Side-chain replacements in an antibody Fv against a bacterial FHA domain-containing protein

The starting design was an antibody Fv modelled against a bacterial FHA domain-containing protein, of which the sequence below may be a single domain. All structures and binding outcomes described here were computed by prediction, not measured.

Target: MSTAAVMSSGFPGPDRRRHRVYVTRNTEYHFRDGFCVAVRDRRTGDFLRGHLALRRRIHGGLKFYLNGAIVPNPGDPQPGEALYFAYEGRDLVTSPLERVDRPEKVLVESYPPLS

Starting design: VH: EVQLVESGGGLVQPGGSLRLSCAASGFSSSFPGMNWVRQAPGKGLEWVGEILNDNGTTTTHYAESVKGRFTISRDDSKNSLYLQMNSLKTEDTAVYYCARSYLYDDGRGYTVLILYPWGQGTTVTVSS VL: DIVMTQTPLSLSVTPGQPASISCKSSQSLLDSNGGTQLNWVLQKPGQSPQRLIYEVSNRFSGVPDRFSGSGSGTDFTLKISRVEAEDVGVYYCMQSLDLLTFGQGTKLEIK

Computed backbone of the complex, before any changes:
């Protein structure tokens, strides 16, 4: 059973639209159908095996304001919002999102195995 | 907007009991890490304890100064955190804050525990 | 418990001058993943504490670059290169390696 069957996106077959890269200050979080499948260090280009975000679904974004306010975005995170992962007892929060990219097929084929 | 509001502070005699509440709003997670931190008059911050859900179990930890006397609990259906304080001492006089904790990862290959946000505090006075 | 010791406990600084605050832990704060579990928190007068520096040297968003943190192992320092009036308050180091402990706090005042 594929994770695509769990997602209600309706995207046909595998292509780059099923894959997104959320880019933060130091890190690329690579997603397939809403689940993190690879994490890459921006400075070295190395994939980080065992990263806490791996296999997690993104739960949304968090916008931190200078006056101390925290505003959750339950939808797709936007630039300036931290990525928010809420699935394993403690929240995991990243540095603010800089951009969302679509990865080239060759890069997706190079993702390390998750097992 | 995520907000934390403490309540239940007041005046109590040594040996007495008091229950503090912390109401959370604007946060949808059923498993945030939550903490109590206190500040005695004119003194610094002192961590009191934490409660977290860890893979379906509730885990609490306490500072040695309150262990056995204080109990932290939560009611996720009400987004509320509680501090039951028993056998109170004059040394327990303080402003009590609740604070959320989370693991922060800016991509350096490790995480660090952050206390944020904090409530505005509720005052407990233990005096004869 | 890990004991956190701050010096000085009080600091009075002329605006525009530097300030330096020391924090020493009773044991190394280096965790098994290579991170150092040392944060700095600021409590401005009449306010709840706020985030300042995480993992020794990293500023939270909105923290001016005149704040810098350094150190390793058991010895840590927070520096303010040029103190401004808005910097007044009490600065705490905090460890999160084994439970949580704060230093005693350093009150920063303007002369």
């Amino acid at each position: 059973m594929s994770t695509a069957a769990v997602m209600s996106s309706g995207f046909p077959g595998p292509d780059r639209r099923r894959h997104r890269v959320y880019v933060t200050r130091n890190t690329e979080y690579h997603f397939r159908d809403g689940f993190c499948v690879a994490v890459r260090d921006r400075r070295t280009g190395d994939f980080l095996r065992g990263h806490l975000a791996l296999r997690r679904r993104i739960h949304g974004g968090l916008k931190f304001y200078l006056n101390g306010a925290i505003v959750p975005n339950p939808g797709d995170p936007q630039p300036g919002e931290a990525l928010y992962f809420a699935y394993e007892g403690r929240d995991l929060v990243t540095s603010p999102l800089e951009r969302v990219d679509r990865p080239e097929k060759v890069l997706v084929e190079s993702y390390p195995p998750l097992s | 907007e995520v907000q934390l509001v403490e309540s239940g502070g007041g005046l109590v005699q040594p040996g007495g009991s008091l229950r503090l509440s912390c109401a959370a709003s604007g946060f949808s997670s059923s498993f945030p890490g939550m903490n109590w931190v206190r500040q005695a008059p004119g003194k610094g911050l002192e961590w009191v304890g934490e409660i977290l859900n860890d893979n379906g179990t509730t885990t609490t930890h306490y500072a040695e100064s309150v262990k056995g006397r204080f109990t932290i609990s939560r009611d996720d259906s009400k987004n509320s955190l509680y501090l039951q304080m028993n056998s109170l001492k004059t040394e327990d006089t303080a402003v009590y804050y609740c604070a959320r904790s989370y693991l922060y990862d800016d991509g350096r290959g490790y995480t660090v525990l952050i206390l944020y946000p904090w409530g505005q505090g509720t005052t407990v006075t233990v005096s004869s | 418990d890990i004991v956190m010791t701050q010096t000085p406990l009080s600091l009075s600084v002329t605006p525009g001058q530097p300030a330096s605050i020391s924090c020493k832990s009773s044991q190394s704060l280096l965790d098994s993943n290579g991170g150092t579990q040392l944060n700095w928190v600021l409590q401005k007068p009449g306010q709840s504490p706020q985030r300042l520096i995480y993992e020794v040297s990293n500023r939270f968003s909105g923290v001016p670059d005149r704040f810098s943190g350094s150190g390793s192992g058991t010895d840590f320092t927070l520096k303010i290169s040029r103190v401004e009036a808005e910097d007044v308050g009490v600065y705490y180091c905090m460890q999160s390696l084994d439970l949580l402990t704060f230093g005693q706090g350093t009150k920063l005042e303007i002369k």

Binder residues carry H: for the heavy chain or L: for the light chain, and are numbered sequentially along each. Residues without a prefix belong to the target.

CDR-H3 lay along a target strand, with H:L103 and H:D105 hydrogen-bonding backbone to backbone with the stretch from D91 to V93. Target R90 formed a salt bridge with H:E50 and rested against H:L52, H:L103 and H:L113, while D91 paired with H:R100. Nearby, H:Y116, H:P117 and the heavy chain's N-terminus covered the patch around F64 and I70. The light chain touched F64 through L:R51 and R25 through L:Y54. Each mutant was made from, and compared with, the best design so far, called the working design.

1. Carrying H:Y116V+H:P117W in CDR-H3, the binder formed a predicted interaction that about matched that of the working design. The tyrosine had covered F64, G68 and I70 and hydrogen-bonded to the G68 backbone. Valine reached only I70, as did tryptophan in place of proline. H:E1 also left A69, and H:V2 lost its backbone bond to I70. Either these contacts mattered little or the large indole made up for them. Neither replacement was kept.

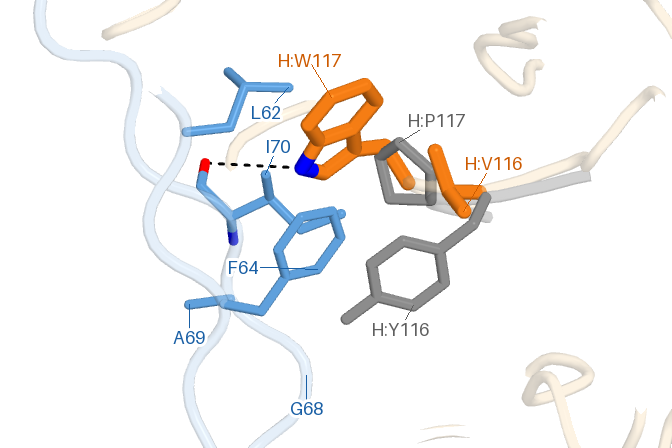
H:Y116V+H:P117W, with old side chains in gray, new ones in orange, and target L62, F64, G68, A69 and I70 in blue. The close-ups each come from a single predicted structure, whose polar contacts are dashed; a bond that most other predictions lack is treated as absent in the text.

2. The computed verdict on H:L52S+H:Y116F was probably a worse binder, and it was dropped. It could not be placed reliably on the target. Serine in CDR-H2 would offer R90 less nonpolar surface than leucine had, and phenylalanine lacks the hydroxyl that bonded to G68. Since the previous mutant had tolerated losing that bond, suspicion fell more on H:L52S, though it was not tested alone.

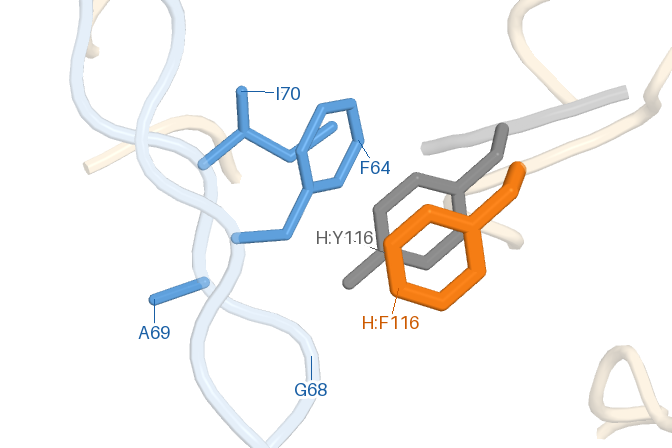
H:Y116F beside target F64, G68, A69 and I70.

3. With H:G33A in place in CDR-H1, the target was predicted to be engaged better than by the working design. Glycine had made no lasting contact, whereas alanine lay against R90, and H:L103 gained contact with L92. The added methyl group probably filled a small gap beside the arginine. This mutant became the working design.

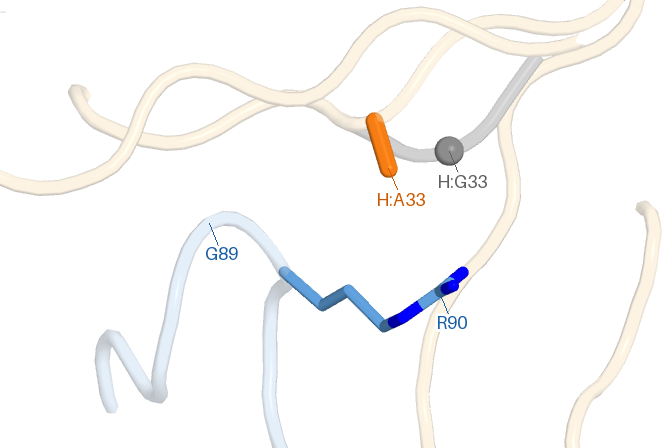
H:G33A with target G89 and R90.

4. According to the prediction, the H:A33G+H:L103E mutant bound far worse than the working design, and it was discarded. No dependable binding arrangement emerged. In CDR-H3, H:L103 had nestled among Y87, R90 and L92 while its backbone paired with the target strand. Burying a carboxylate there, close to D91, was plausibly costly, although the helpful alanine was removed at the same time.

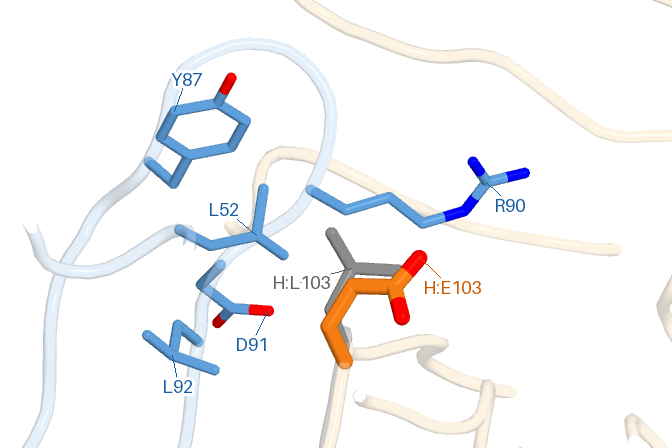
H:L103E among target L52, Y87, R90, D91 and L92.

5. Carrying H:N53S in CDR-H2, the binder formed a weaker predicted interaction than the working design, so asparagine stayed. Both residues only grazed G89, and the contacts did not explain the difference.

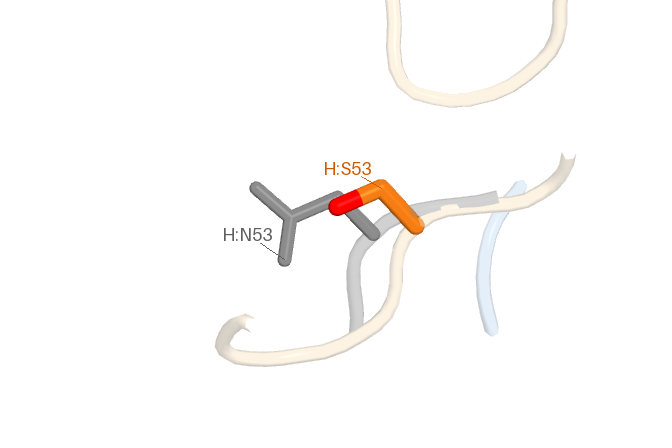
H:N53S, with no target residue near enough to be drawn.

6. H:L103I+H:Y104M in CDR-H3 was modelled as probably a worse binder and was not kept. Isoleucine preserved the backbone pairing but exchanged contact with Y87 for target L52, and methionine lay on V93 and T94 as tyrosine had. Hydrogen bonds appeared elsewhere to G89, Y84 and Y29, while H:L52 left R90 and H:D54 left E88. The altered packing may have cost more than the new bonds returned.

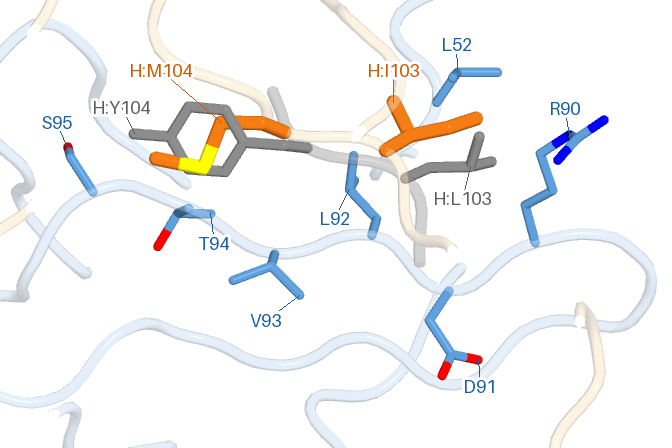
H:L103I+H:Y104M with target L52 and the stretch from R90 to S95.

7. With H:A33G+H:N53R in place, the target was expected to be engaged worse than by the working design, which stood. Arginine in CDR-H2 gained a backbone-to-backbone bond with G89, but glycine only skimmed G89 and R90. Losing the alanine's packing on R90 could account for the decline, leaving the arginine's own effect uncertain.

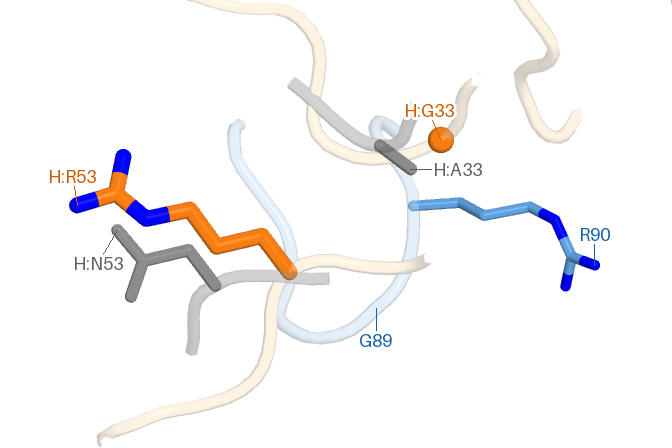
H:A33G+H:N53R near target G89 and R90.

8. The prediction had the H:Y104I+H:T111D mutant binding far worse than the working design, and it was set aside. Its position on the target was unresolved. In CDR-H3, H:Y104 had covered V93 and T94, and H:T111 had leaned on target L52. A charged aspartate would suit that leucine poorly, and isoleucine lacks the tyrosine's flat face, so either change could have been responsible.

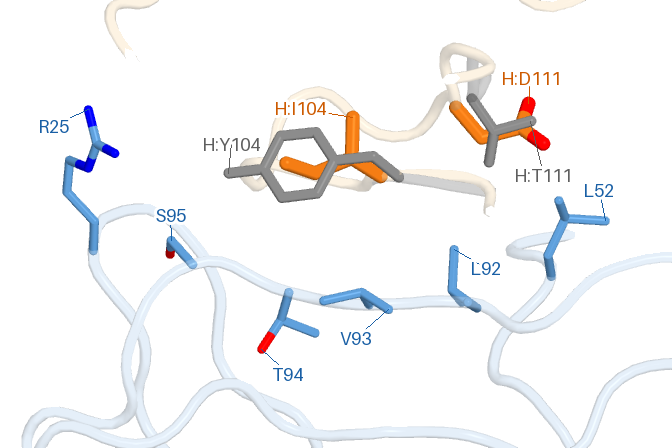
H:Y104I+H:T111D with target R25, L52 and L92 to S95.

9. Carrying H:D54K in CDR-H2, the binder formed a computed interaction about equal to that of the working design. Aspartate had rested against E88, which lysine hardly reached. Reversing the charge beside a glutamate might look attractive, but no salt bridge formed, and the replacement was not carried forward.

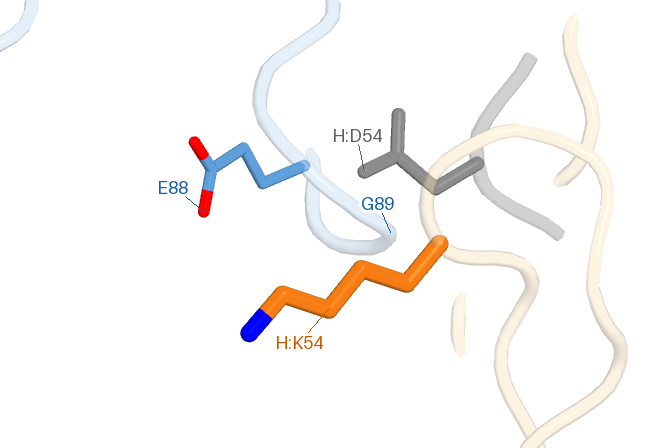
H:D54K beside target E88 and G89.

10. The predicted verdict on H:S101R in CDR-H3 was probably a worse binder, so serine remained. It had lightly brushed R90, whereas arginine found no stable partner. H:A33 and H:L52 came away from R90 and the H:E50 salt bridge broke, although H:D105 gained bonds to Y29 and S95. An extra bulky cation seemingly disrupted the pocket holding the target's arginine.

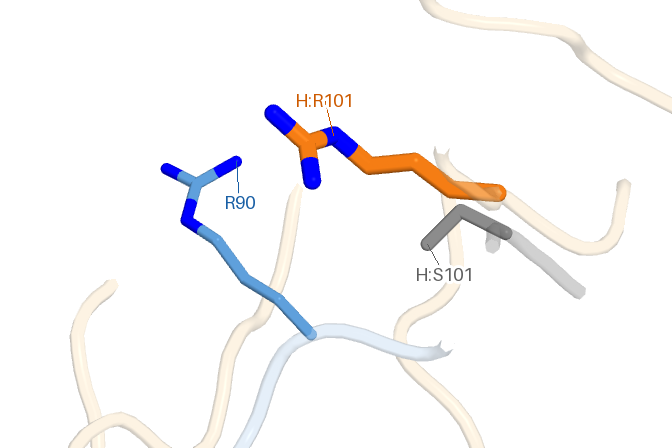
H:S101R next to target R90.

11. With H:F31L in place in CDR-H1, the modelled target was engaged better than by the working design. Phenylalanine had only grazed D91, and leucine made no persistent contact. Nearby H:S28, however, now met P72 and P74 and hydrogen-bonded to Y84. The benefit was probably indirect, with the smaller side chain letting the loop settle differently. The working design now carried H:F31L+H:G33A.

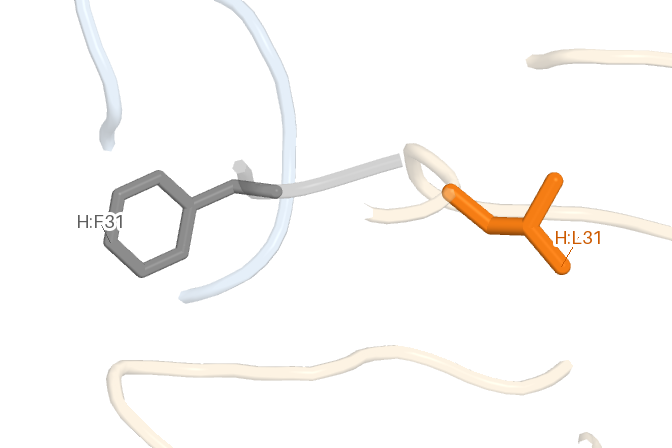
H:F31L, with the old binder laid onto the new pose and no target residue near enough to be drawn.

12. According to the prediction, the H:P32T mutant bound far worse than the working design, and it was rejected. Proline had scarcely touched D91, and threonine was similarly marginal at G89 and D91, but the H:S28 contacts with P72, P74 and Y84 vanished. Proline restricts the backbone, and it may have held CDR-H1 in a productive shape.

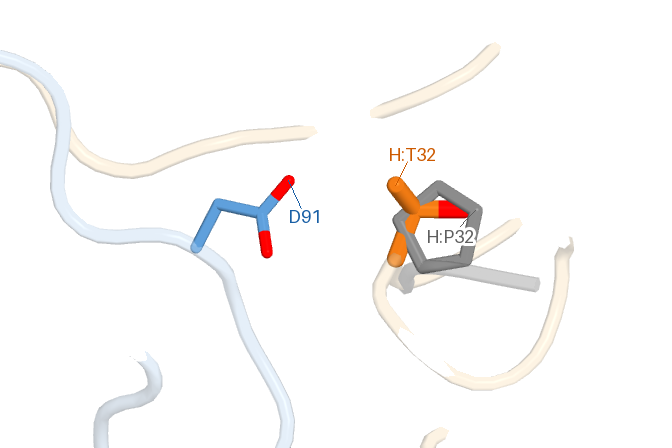
H:P32T near target D91.

13. Carrying H:Y102H in CDR-H3, the binder formed a far weaker predicted interaction than the working design, so tyrosine was retained. The mutant gave no trustworthy placement. Tyrosine had lain across D91 and V93, and the smaller, more polar imidazole presumably covered that surface poorly.

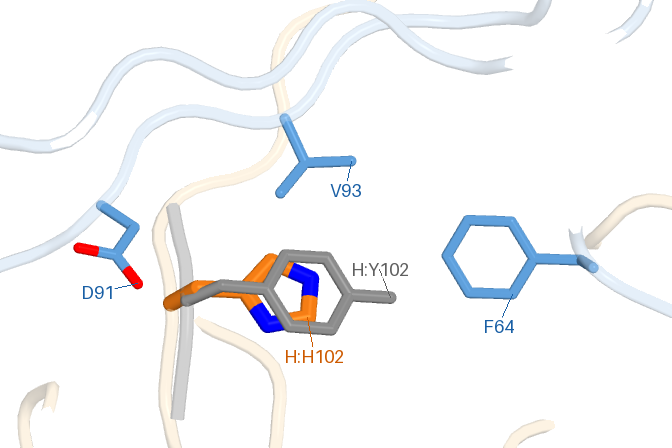
H:Y102H with target F64, D91 and V93.

14. H:L113I in CDR-H3 was computed to be probably a neutral change and was not adopted. Isoleucine lay against R90 as leucine had, although H:D54 lost contact with G89. Either aliphatic shape seemed adequate on this side of the arginine.

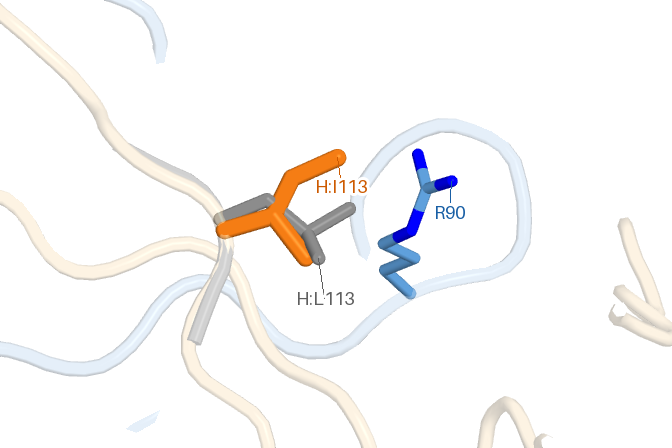
H:L113I beside target R90.

15. With H:Y102I in place, predicted engagement of the target was far worse than by the working design, and tyrosine again stayed. No reliable complex emerged. Since neither histidine nor nonpolar isoleucine could substitute, the surface over D91 and V93 appeared to need something more specific, perhaps the reach and broad ring of tyrosine.

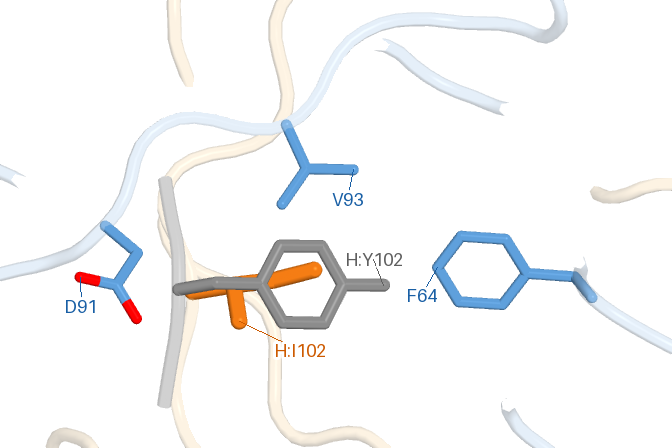
H:Y102I with target F64, D91 and V93.

16. The prediction had the H:L52F+H:D54E mutant binding worse than the working design, and both CDR-H2 replacements were dropped. Phenylalanine kept the leucine's contacts with G89 and R90, but glutamate only brushed E88, where aspartate had met both E88 and G89. H:N53 gained a backbone bond to G89, while H:S28 lost its hold on P72, P74 and Y84. The larger side chains may have shifted the neighbouring loops.

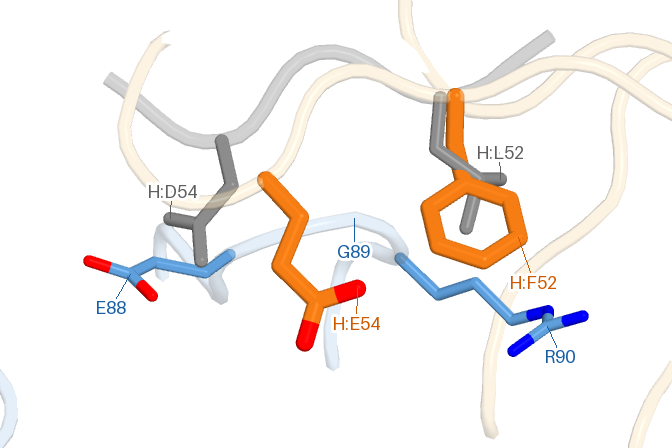
H:L52F+H:D54E with target E88, G89 and R90.

17. Carrying H:N55S+H:R100Y, the binder formed a stronger predicted interaction than the working design, and both replacements were kept. In CDR-H3, tyrosine exchanged the salt bridge to D91 for a hydrogen bond and packing against it. In CDR-H2, serine just reached Y87, where asparagine had made no lasting contact. H:S29 bonded to Y87, and backbone bonds joined H:N53 to G89 and H:D105 to S95. Meanwhile H:S28 left P72 and Y84, and H:D54 left E88. Tyrosine had the more direct contact, but neither replacement was tested alone.

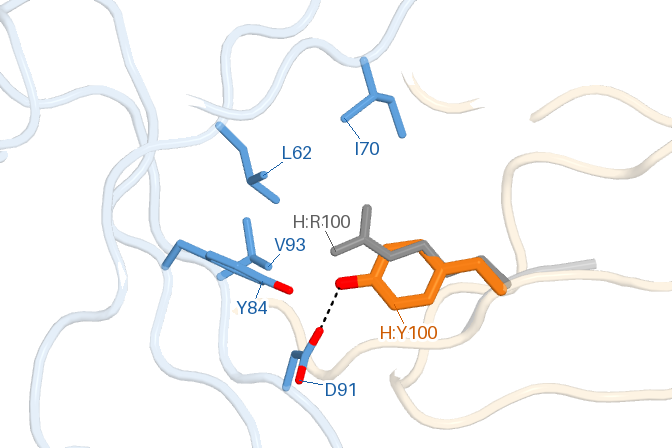
H:R100Y among target L62, I70, Y84, D91 and V93.

The best design overall carried H:F31L+H:G33A+H:N55S+H:R100Y. It was predicted to bind far better than the starting design, with a confidently modelled interface.

Final design: VH: EVQLVESGGGLVQPGGSLRLSCAASGFSSSLPAMNWVRQAPGKGLEWVGEILNDSGTTTTHYAESVKGRFTISRDDSKNSLYLQMNSLKTEDTAVYYCAYSYLYDDGRGYTVLILYPWGQGTTVTVSS VL: DIVMTQTPLSLSVTPGQPASISCKSSQSLLDSNGGTQLNWVLQKPGQSPQRLIYEVSNRFSGVPDRFSGSGSGTDFTLKISRVEAEDVGVYYCMQSLDLLTFGQGTKLEIK

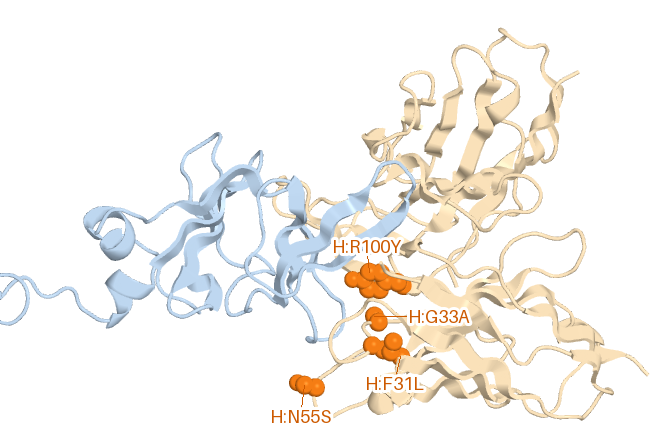
The whole final complex, with the target in pale blue, the binder in pale orange and side chains that differ from the start as orange spheres.

Taken together, the predictions favored a CDR-H3 that paired its backbone with target D91 to S95, with tyrosine at H:102 and leucine at H:103, supported by H:Y104 and H:T111. Around target R90 they favored the acidic H:E50 amid nonpolar side chains: alanine at H:33, leucine at H:52, and leucine or isoleucine at H:113. Target D91 did not require a salt bridge, since tyrosine at H:100 did well together with serine at H:55. Leucine at H:31 and proline at H:32 were preferred, probably for loop shape, and asparagine at H:53 for less clear reasons. Lysine at H:54 and the paired change at H:116 and H:117 were tolerated without gain.

The predictions argued against arginine at H:101, histidine or isoleucine at H:102, and threonine at H:32. They also disfavored acidic residues at H:103 and H:111, which faced nonpolar target side chains, though that evidence came only from paired replacements.